# A nanobody against a DUF5659 domain-containing protein

A phenylalanine projects from a helix of the target, a DUF5659 domain-containing protein from a spirochete endosymbiont of Olavius algarvensis. The starting nanobody surrounds its ring with side chains from the framework, CDR1 and CDR3. All structures and outcomes here are computed rather than measured, with each effect judged by comparing predicted interfaces.

Target sequence: MEPIQTDSIQEHSIRTSDFYEAAYYLSEGIPPEEITCRHLNKNIICDFYFDPRQIGSHQFNYHSSQAIVNLLAFRRSYAEVLTCANQAKREYRKGQKSASYGE

Starting nanobody: QVQLQESGGGLVQAGGSLRLSCAASGHTDGIHAMGWFRQAPGKEREFVGAIYPSFGKPSYADSVKDRFTISRDNAKNTVYLEMNNLKPEDTAVYYCAALERRKGSLRINDLVVYWGQGTQVTVSS

Backbone model:
Amino acid sequence: MEPIQTDSIQEHSIRTSDFYEAAYYLSEGIPPEEITCRHLNKNIICDFYFDPRQIGSHQFNYHSSQAIVNLLAFRRSYAEVLTCANQAKREYRKGQKSASYGE
Amino acid sequence: QVQLQESGGGLVQAGGSLRLSCAASGHTDGIHAMGWFRQAPGKEREFVGAIYPSFGKPSYADSVKDRFTISRDNAKNTVYLEMNNLKPEDTAVYYCAALERRKGSLRINDLVVYWGQGTQVTVSS
């Protein structure tokens, strides 16, 4: 069961935890505005945030099976999404260890 | 489960104006975004612009910015496309689209796209 996140913090941004969706946007030259992590049960989930003013048709394309990509651009973008997610998870884990030690 | 009905298309002289409407009916509580696309004969469907209800500020394709305005009437679940200074190259079938959160989905990002039937806009020289 996905946790319910309030969109009031990022109300003006498109949010996705789907790495393929994020990689699609990045491959079209649209970088994420922010990456945050949260717990979902025992897993750490990363959310990518995108500016609706930059996204153009791409959210519609992705969700209507009309997303067409250059293969190599997408491959590079997906690798970058994974790298960014792993960095965000490491930073998130560090914050939890600091809190555990009494801060 | 969302039905979209476009209206307002027609024939207009170059330099003229036209206002398209897209009324959404059915289960509209989950609409995340609404947008306009167009398709001229022999061409691929082209993005025109979109509005995100929670954000409220529309975005536009470069080819129509400064000439087209998208607005929304939340009370009627209706999105408008005001087209000014029309050119013959704006001739196309205009389609409304909506992104809605899938009803009954266990995933927060599970969106579905709905399309209207289209309305013809013809701009004569």
């Amino acid at each position: 069961m996905e946790p319910i996140q309030t969109d009031s913090i990022q109300e003006h941004s498109i949010r996705t935890s789907d790495f393929y969706e994020a990689a699609y946007y990045l491959s079209e030259g649209i970088p994420p505005e922010e990456i945050t992590c949260r717990h979902l049960n025992k897993n750490i989930i990363c959310d990518f945030y995108f500016d609706p003013r930059q996204i153009g048709s791409h959210q519609f394309n992705y969700h209507s099976s009309q997303a067409i990509v250059n293969l190599l651009a997408f491959r590079r973008s997906y690798a970058e999404v994974l790298t960014c997610a792993n960095q965000a998870k490491r930073e998130y884990r560090k914050g939890q260890k600091s809190a555990s030690y009494g801060e | 489960q969302v039905q979209l009905q476009e209206s307002g298309g027609g024939l207009v002289q170059a330099g003229g104006s036209l206002r398209l409407s897209c009324a959404a009916s059915g289960h509209t509580d989950g609409i995340h975004a609404m947008g306009w696309f167009r398709q001229a004969p022999g061409k691929e469907r082209e993005f025109v612009g979109a509005i995100y209800p929670s954000f409220g500020k529309p975005s536009y394709a470069d080819s129509v910015k400064d000439r087209f305005t998208i607005s929304r009437d939340n009370a009627k679940n209706t999105v408008y496309l005001e087209m000014n200074n029309l050119k013959p190259e704006d001739t196309a079938v205009y389609y409304c689209a909506a992104l809605e959160r899938r009803k009954g989905s266990l995933r927060i990002n599970d969106l579905v796209v709905y399309w209207g039937q289209g309305t013809q806009v013809t701009v004569s020289s």

Numbering is sequential along each chain, with no antibody scheme, and makes that phenylalanine target Phe60. Mutations are always in the binder. Each candidate is made from the best design so far, called the template, and compared with it.

## CDR3 and the edges of the site

What does Arg107Gln do in CDR3? It ranks worse, and the template stays. The mutation removes a positive charge, but neither side chain touches the target consistently. The binder even adds contacts elsewhere, including Ala50 against target Phe60, so the contacts do not explain the loss.

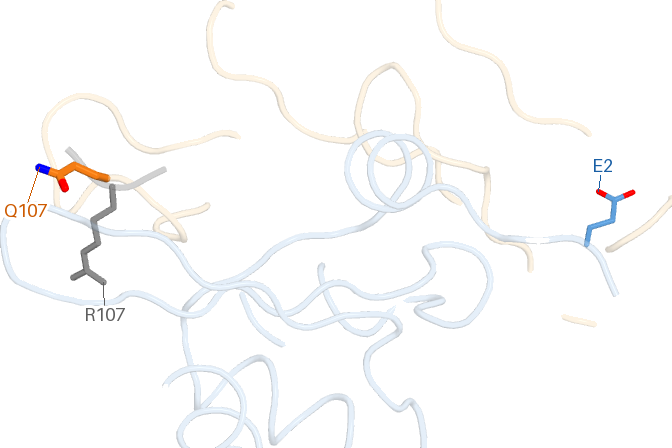
Arg107Gln is shown with target Glu2, with the old side chain in gray, the new one in orange and target residues in blue. These views use one predicted model apiece and draw its polar contacts as dashes; the text follows the consensus of the predictions, so the two can differ.

How does the CDR3 pair Leu111Arg/Val113Ile fare? Predicted binding is far weaker, and the pair is dropped. In the template, binder Leu111 rests on target Gln59 and His63, and binder Val113 on target His63 and Ser64. The candidate cannot be placed reliably on the target. Added charge or bulk may fit this helix poorly, but the mutations cannot be judged separately.

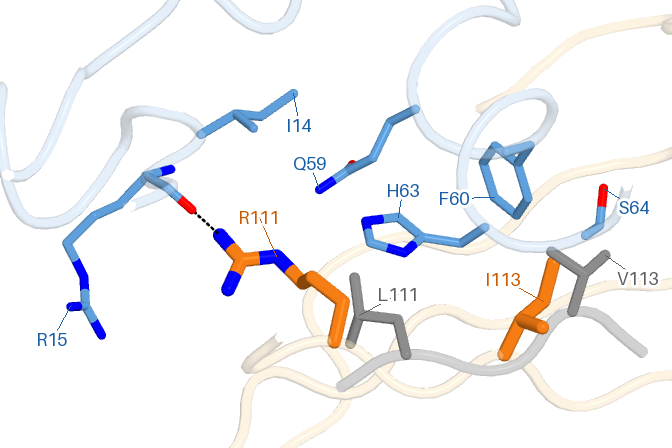
Leu111Arg/Val113Ile is shown with target Ile14, Arg15, Gln59, Phe60, His63 and Ser64.

What follows from Lys57Phe/Asn109Glu? The result is a predicted loss, so neither is kept. In CDR2, Phe57 lies against target Pro52 and Arg53 and removes a positive charge near that arginine. In CDR3, Glu109 gives up the asparagine's contact with target Thr16 and hydrogen bond to target Ser17, while binder Leu99 leaves target His63. These losses may outweigh any relief of repulsion.

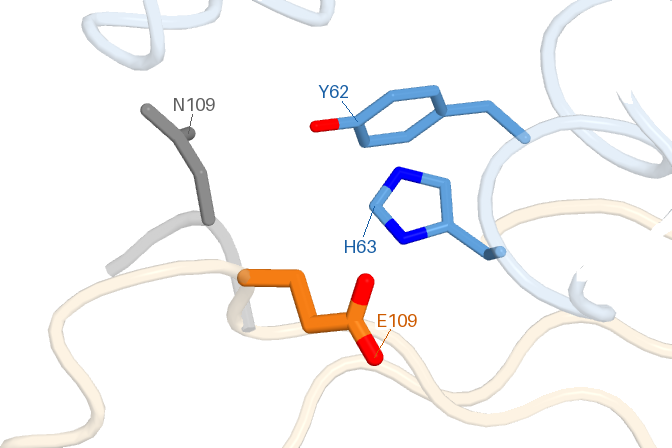
Asn109Glu is shown with target Tyr62 and His63, with the old binder overlaid on the new pose.

## Around target Phe60 and Pro52

What happens with Gly35Ile in CDR1? It is predicted to be harmful, and glycine stays. Glycine only grazes target Phe60, whereas isoleucine packs against it, as binder Trp115 now does too. However, binder Ala33, Tyr52 and Leu99 lose contact with target Phe60, Ile55 and His63, respectively. The branched side chain probably takes up room the ring needs and shifts the surrounding fit.

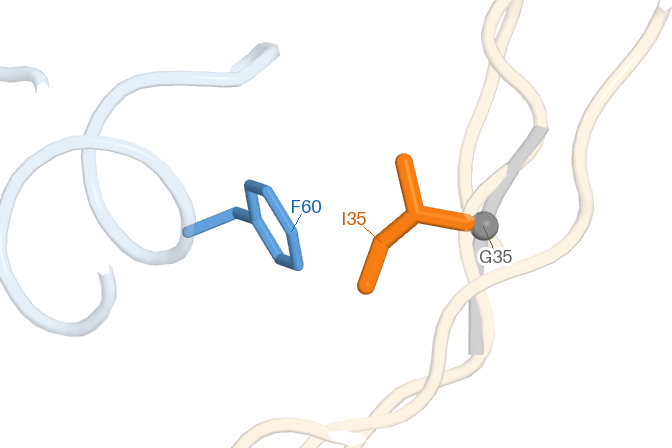
Gly35Ile is shown beside target Phe60.

How does Phe55Met in CDR2 compare? It ranks worse and is set aside. The binder's phenylalanine reaches target His12 and Pro52, while methionine keeps only His12. Although binder Ala50 gains contact with target Phe60, the flexible chain may cover this edge less well than a flat ring.

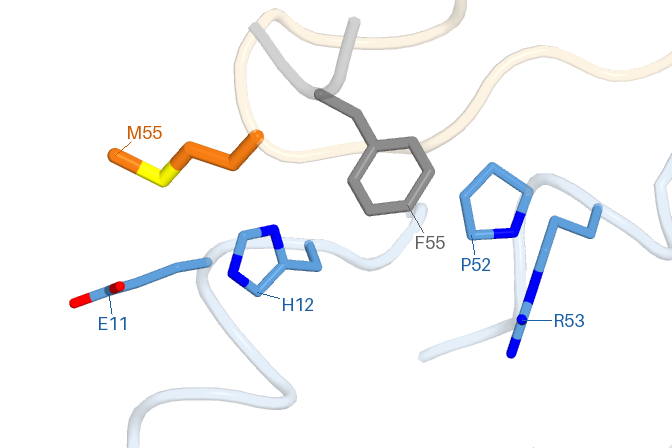
Phe55Met is shown with target Glu11, His12, Pro52 and Arg53.

What is the effect of His32Tyr/Ala97Met/Arg107Asn? It brings a large predicted loss, leaving the template unchanged. Beforehand, CDR1 His32 hydrogen-bonds to target Gln59, CDR3 Ala97 touches target Phe60, and binder Arg107 has no stable partner. Afterwards, no dependable arrangement of the complex emerges. Crowding Phe60 or disrupting the hydrogen bond could be responsible, but neither cause is isolated.

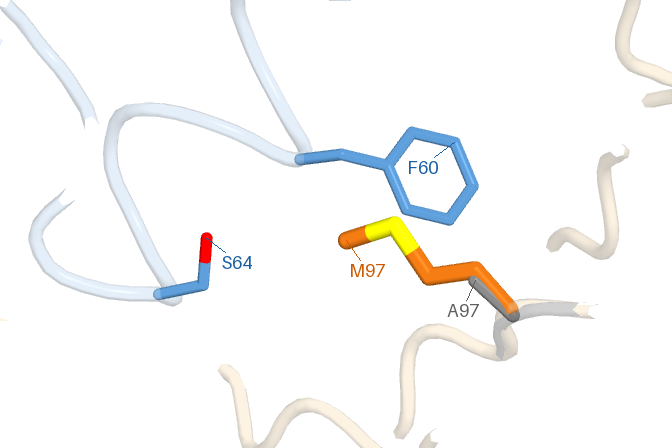
Ala97Met is shown with target Phe60 and Ser64, with the candidate overlaid on the template's pose.

Where does Tyr52Arg/Leu99Gly rank? It ranks far worse and is discarded. In the template, CDR2 Tyr52 nestles against target Ile14, Pro52 and Ile55 and hydrogen-bonds to target Gln59. CDR3 Leu99 covers target Gln59, Phe60 and His63. The candidate's placement is uncertain, plausibly because it puts a charge into one largely nonpolar patch and strips a side chain from another.

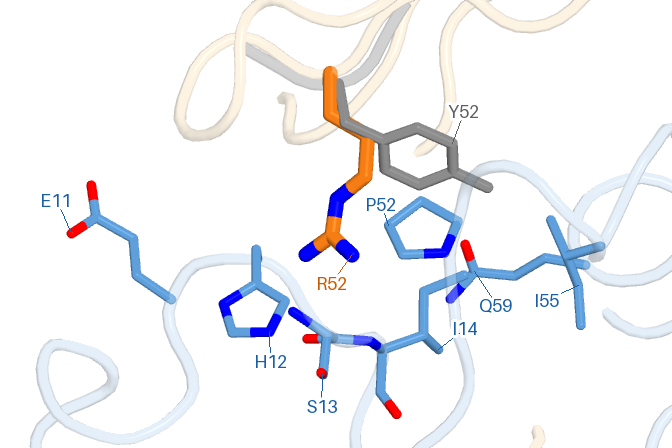
Tyr52Arg is overlaid on the template's pose among target residues including Ile14, Pro52, Ile55 and Gln59.

## CDR2 and the target's Arg53 loop

What does Pro58Thr change? It gives a predicted gain and enters the template. Proline has no lasting target contact, and threonine merely brushes target Arg53. Nearby, binder Lys57 gains a hydrogen bond to the backbone of target His12 and contact with target Pro52, while binder Ala50 meets target Phe60. Removing proline's backbone constraint may let CDR2 settle more closely.

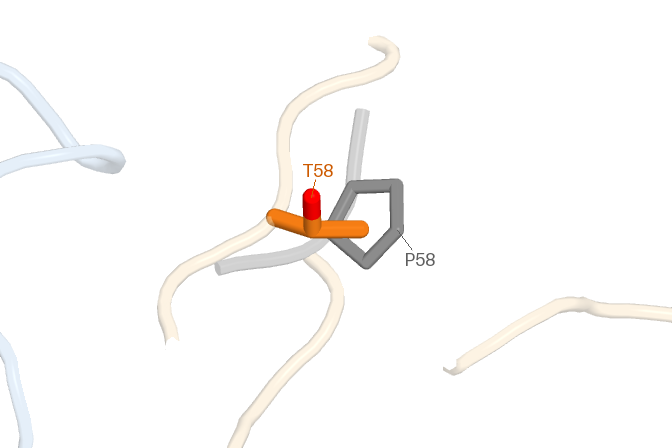
Pro58Thr is shown with no target residue near enough to draw.

How does Lys57Asp/Leu111Tyr perform? Predicted binding is stronger, and both mutations carry forward. Binder Asp57 still touches target Pro52 and Arg53, losing the hydrogen bond to target His12 but also the positive charge beside Arg53. In CDR3, Tyr111 keeps target His63 and releases target Gln59. Binder Ile108 gains target Thr16, while binder Ala50 and Phe55 lose some packing. Better charge matching is a plausible reason, though the tyrosine may contribute.

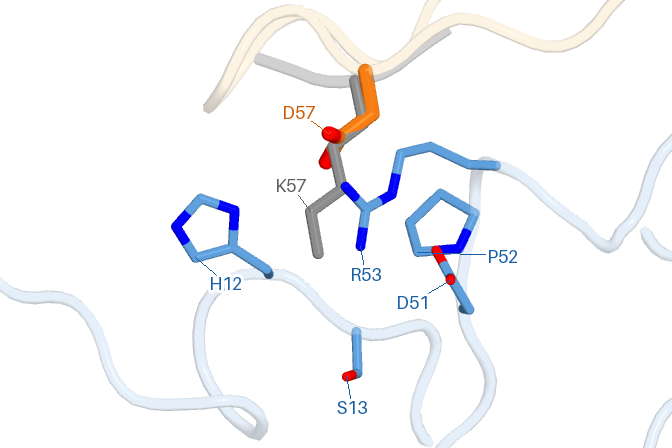
Lys57Asp is shown with target His12, Ser13, Asp51, Pro52 and Arg53.

What comes of Ser59Asn/Lys103Pro? The candidate ranks better and becomes the template. Binder Ser59 already touches target Arg53 and hydrogen-bonds to the backbone of target Gly56. Asparagine keeps these, packs against Gly56 and adds a hydrogen bond to the backbone of target Pro52. Its longer amide seems suited to this loop. CDR3 position 103 has no regular target contact either way, but proline could matter through loop shape.

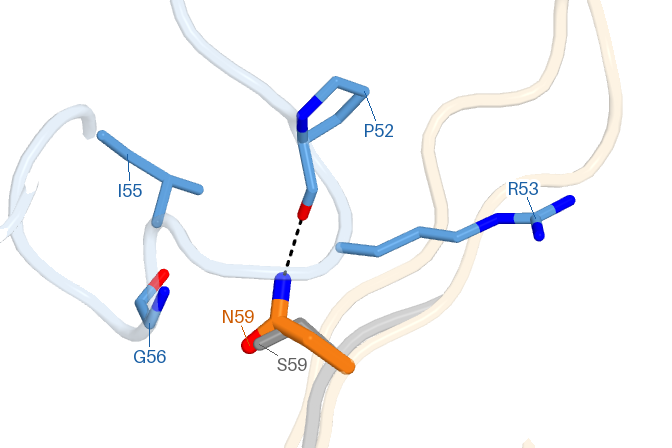
Ser59Asn is shown with target Pro52, Arg53, Ile55 and Gly56.

## The target's Phe60 helix and Arg15 strand

What does His32Arg/Ala97Tyr do? It is predicted to be very harmful and is not kept. Binder Arg32 loses the histidine's hydrogen bond to target Gln59. Binder Tyr97 still touches target Phe60, but binder Ala33, Phe37 and Tyr52 lose target Phe60, Ser57 and Ile55, respectively. New contacts between binder Arg45 and target Gln66 do not compensate. The pattern resembles Gly35Ile and suggests crowding, although the lost hydrogen bond may also count.

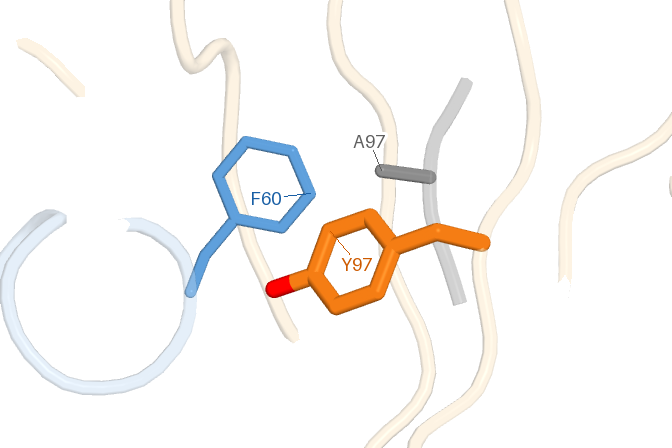
Ala97Tyr is shown beside target Phe60.

How does Pro53Leu/Arg102Asn/Ile108Gly fare? The set is predicted to be helpful, and all three join the template. Binder positions 53 in CDR2 and 102 in CDR3 have no steady partner before or after. Binder Ile108 lies on target Arg15 and Thr16, whereas Gly108 hydrogen-bonds to Arg15 through its own backbone. Neighbouring binder Asn109 trades contacts with target Thr16 and Glu21 for hydrogen bonds to the side chain and backbone of target Ser17. Glycine may let CDR3 approach the strand, though its effect is not isolated.

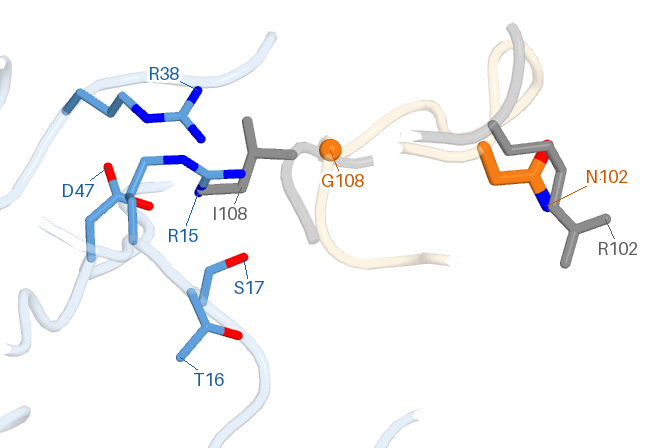
Ile108Gly and Arg102Asn are shown with target Arg15, Thr16, Ser17, Arg38 and Asp47.

What happens with Tyr52Gln/Asn59Ser/Leu99Asn? Predicted binding is far weaker, so the template stands. With no trustworthy placement, only the old contacts offer clues. Smaller polar side chains replace binder Tyr52, on the patch around target Ile14, and binder Leu99, on the helix. Serine also undoes the asparagine that reaches the backbone of target Pro52. Lost hydrophobic packing would fit both this result and Tyr52Arg/Leu99Gly.

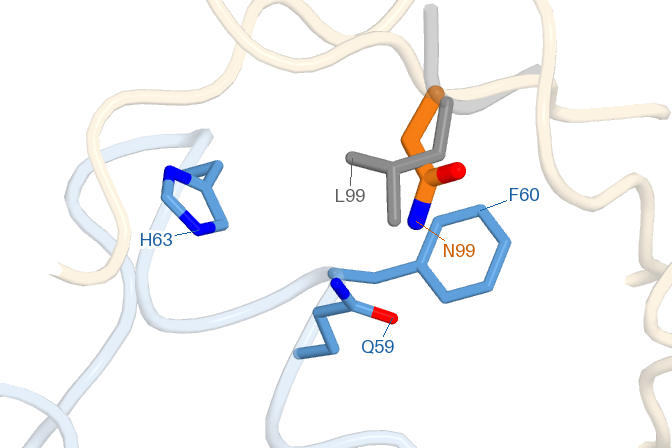
Leu99Asn is overlaid on the template's pose with target Gln59, Phe60 and His63.

## The rim around target His12

How does Phe55Ile/Tyr111Phe compare? It ranks about the same, and the template is retained. Binder Ile55 keeps target His12 but loses the ring's contact with target Glu11. Binder Phe111 sits on target His63 as tyrosine does, suggesting the hydroxyl is dispensable. Elsewhere, binder Arg107 gains target Ile45 and binder Asp57 loses target Pro52, so small effects may cancel.

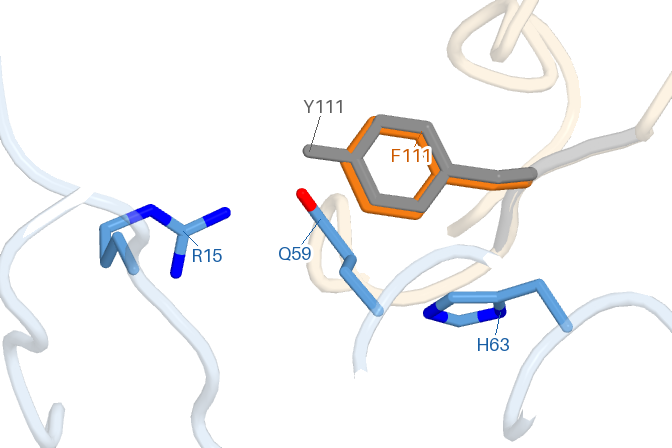
Tyr111Phe is shown with target Arg15, Gln59 and His63.

What follows from Phe55Asp/Arg107Val? This is a predicted loss, and the pair is dropped. Binder Asp55 hydrogen-bonds to target His12 but leaves target Glu11, and binder Asp57 ends up near the like-charged target Asp51. Binder Arg107 by now makes a backbone hydrogen bond to target Arg15, while valine only skims target Ser17. Binder Asn109 also loses its hydrogen bonds to Ser17. Excess negative charge and a disturbed CDR3 are both possible causes.

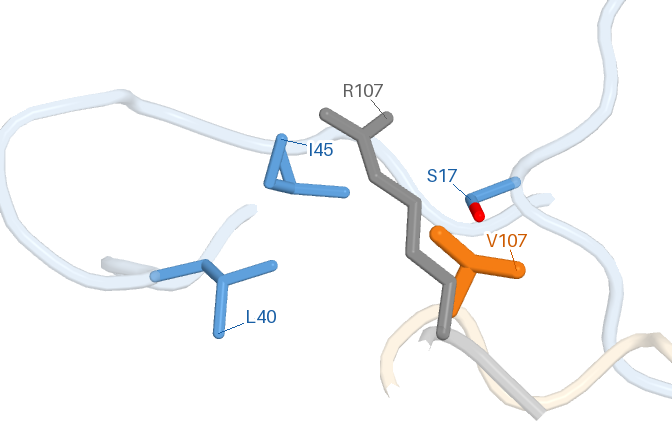
Arg107Val is shown with target Ser17, Leu40 and Ile45.

What does Ser54Glu do in CDR2? It is predicted to be harmless but brings no clear gain, so serine stays. Neither residue holds a contact with the target, which probably explains why the added charge matters little.

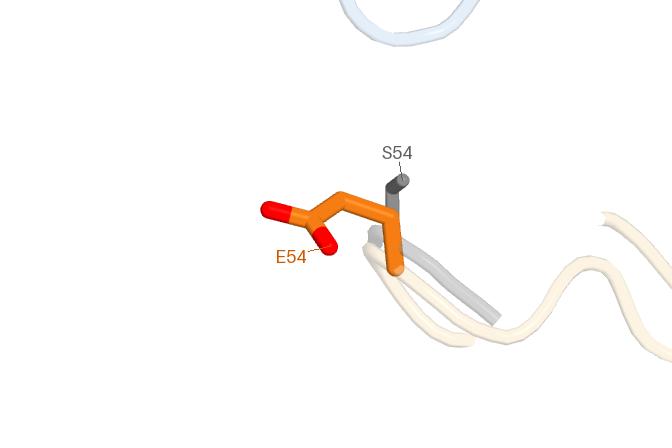
Ser54Glu is shown with no target residue close enough to include.

Where does Phe55Lys/Asn59Pro rank? Far worse than the template, so it is not adopted. Binder Lys55 keeps only target His12. Binder Pro59 touches target Gly56 but cannot donate the hydrogen bonds that asparagine makes to that loop. Binder Tyr52 exchanges target Ile55 and Gln59 for a hydrogen bond to the backbone of target Gly56, and binder Asn109 loses the backbone of target Ser17. Proline may distort CDR2, although the lysine could share responsibility.

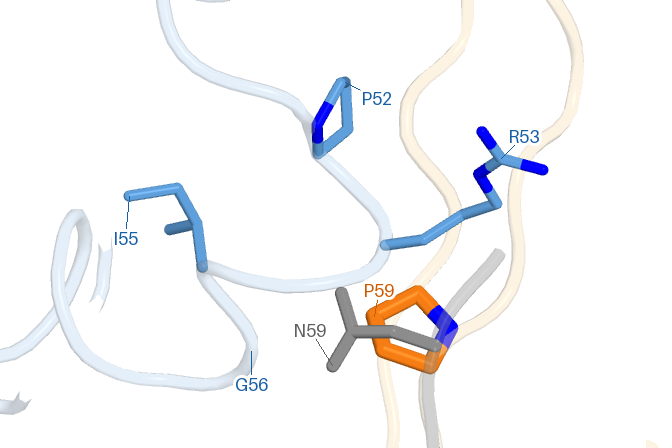
Asn59Pro is shown with target Pro52, Arg53, Ile55 and Gly56.

## The whole interface

The best design carries Pro53Leu/Lys57Asp/Pro58Thr/Ser59Asn/Arg102Asn/Lys103Pro/Ile108Gly/Leu111Tyr. It ranks far better than the start, and its interface is predicted with confidence.

Its sequence is: QVQLQESGGGLVQAGGSLRLSCAASGHTDGIHAMGWFRQAPGKEREFVGAIYLSFGDTNYADSVKDRFTISRDNAKNTVYLEMNNLKPEDTAVYYCAALERNPGSLRGNDYVVYWGQGTQVTVSS

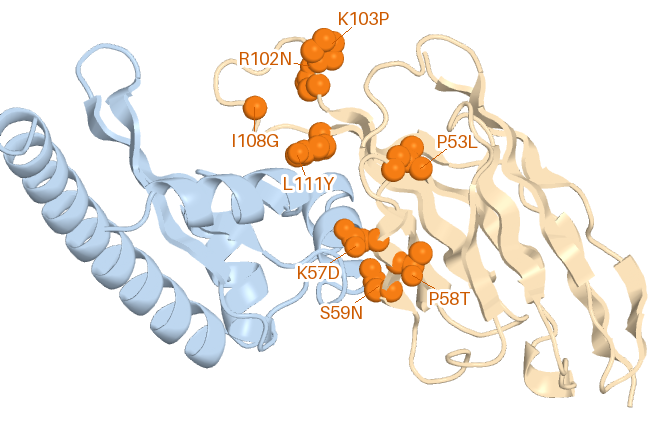
The final complex is shown with the target in pale blue, the binder in pale orange and side chains that differ from the start as orange spheres.

The predictions favor a roomy hydrophobic pocket for target Phe60, with small binder residues at 33, 35, 50 and 97 alongside Phe37 and Leu99. They favor keeping binder Tyr52 on the nonpolar patch, with both it and binder His32 hydrogen-bonding to target Gln59. Target His63 appears suited to uncharged, largely hydrophobic partners, such as an aromatic ring at binder 111 and valine at 113.

At the edges, the favored binder has aspartate at 57 near target Arg53, threonine at 58, and asparagine at 59 to reach the target's backbone. Phenylalanine, or perhaps isoleucine, suits binder 55, while binder Gly108 and Asn109 supply hydrogen bonds to target Arg15 and Ser17.

Most of these preferences are inferred from grouped mutations. Within that limit, the predictions favor a binder that avoids bulk at 35 and 97, charged or small polar replacements at 52 and 99, charge at 32, 55, 109 and 111, and proline at 58 or 59.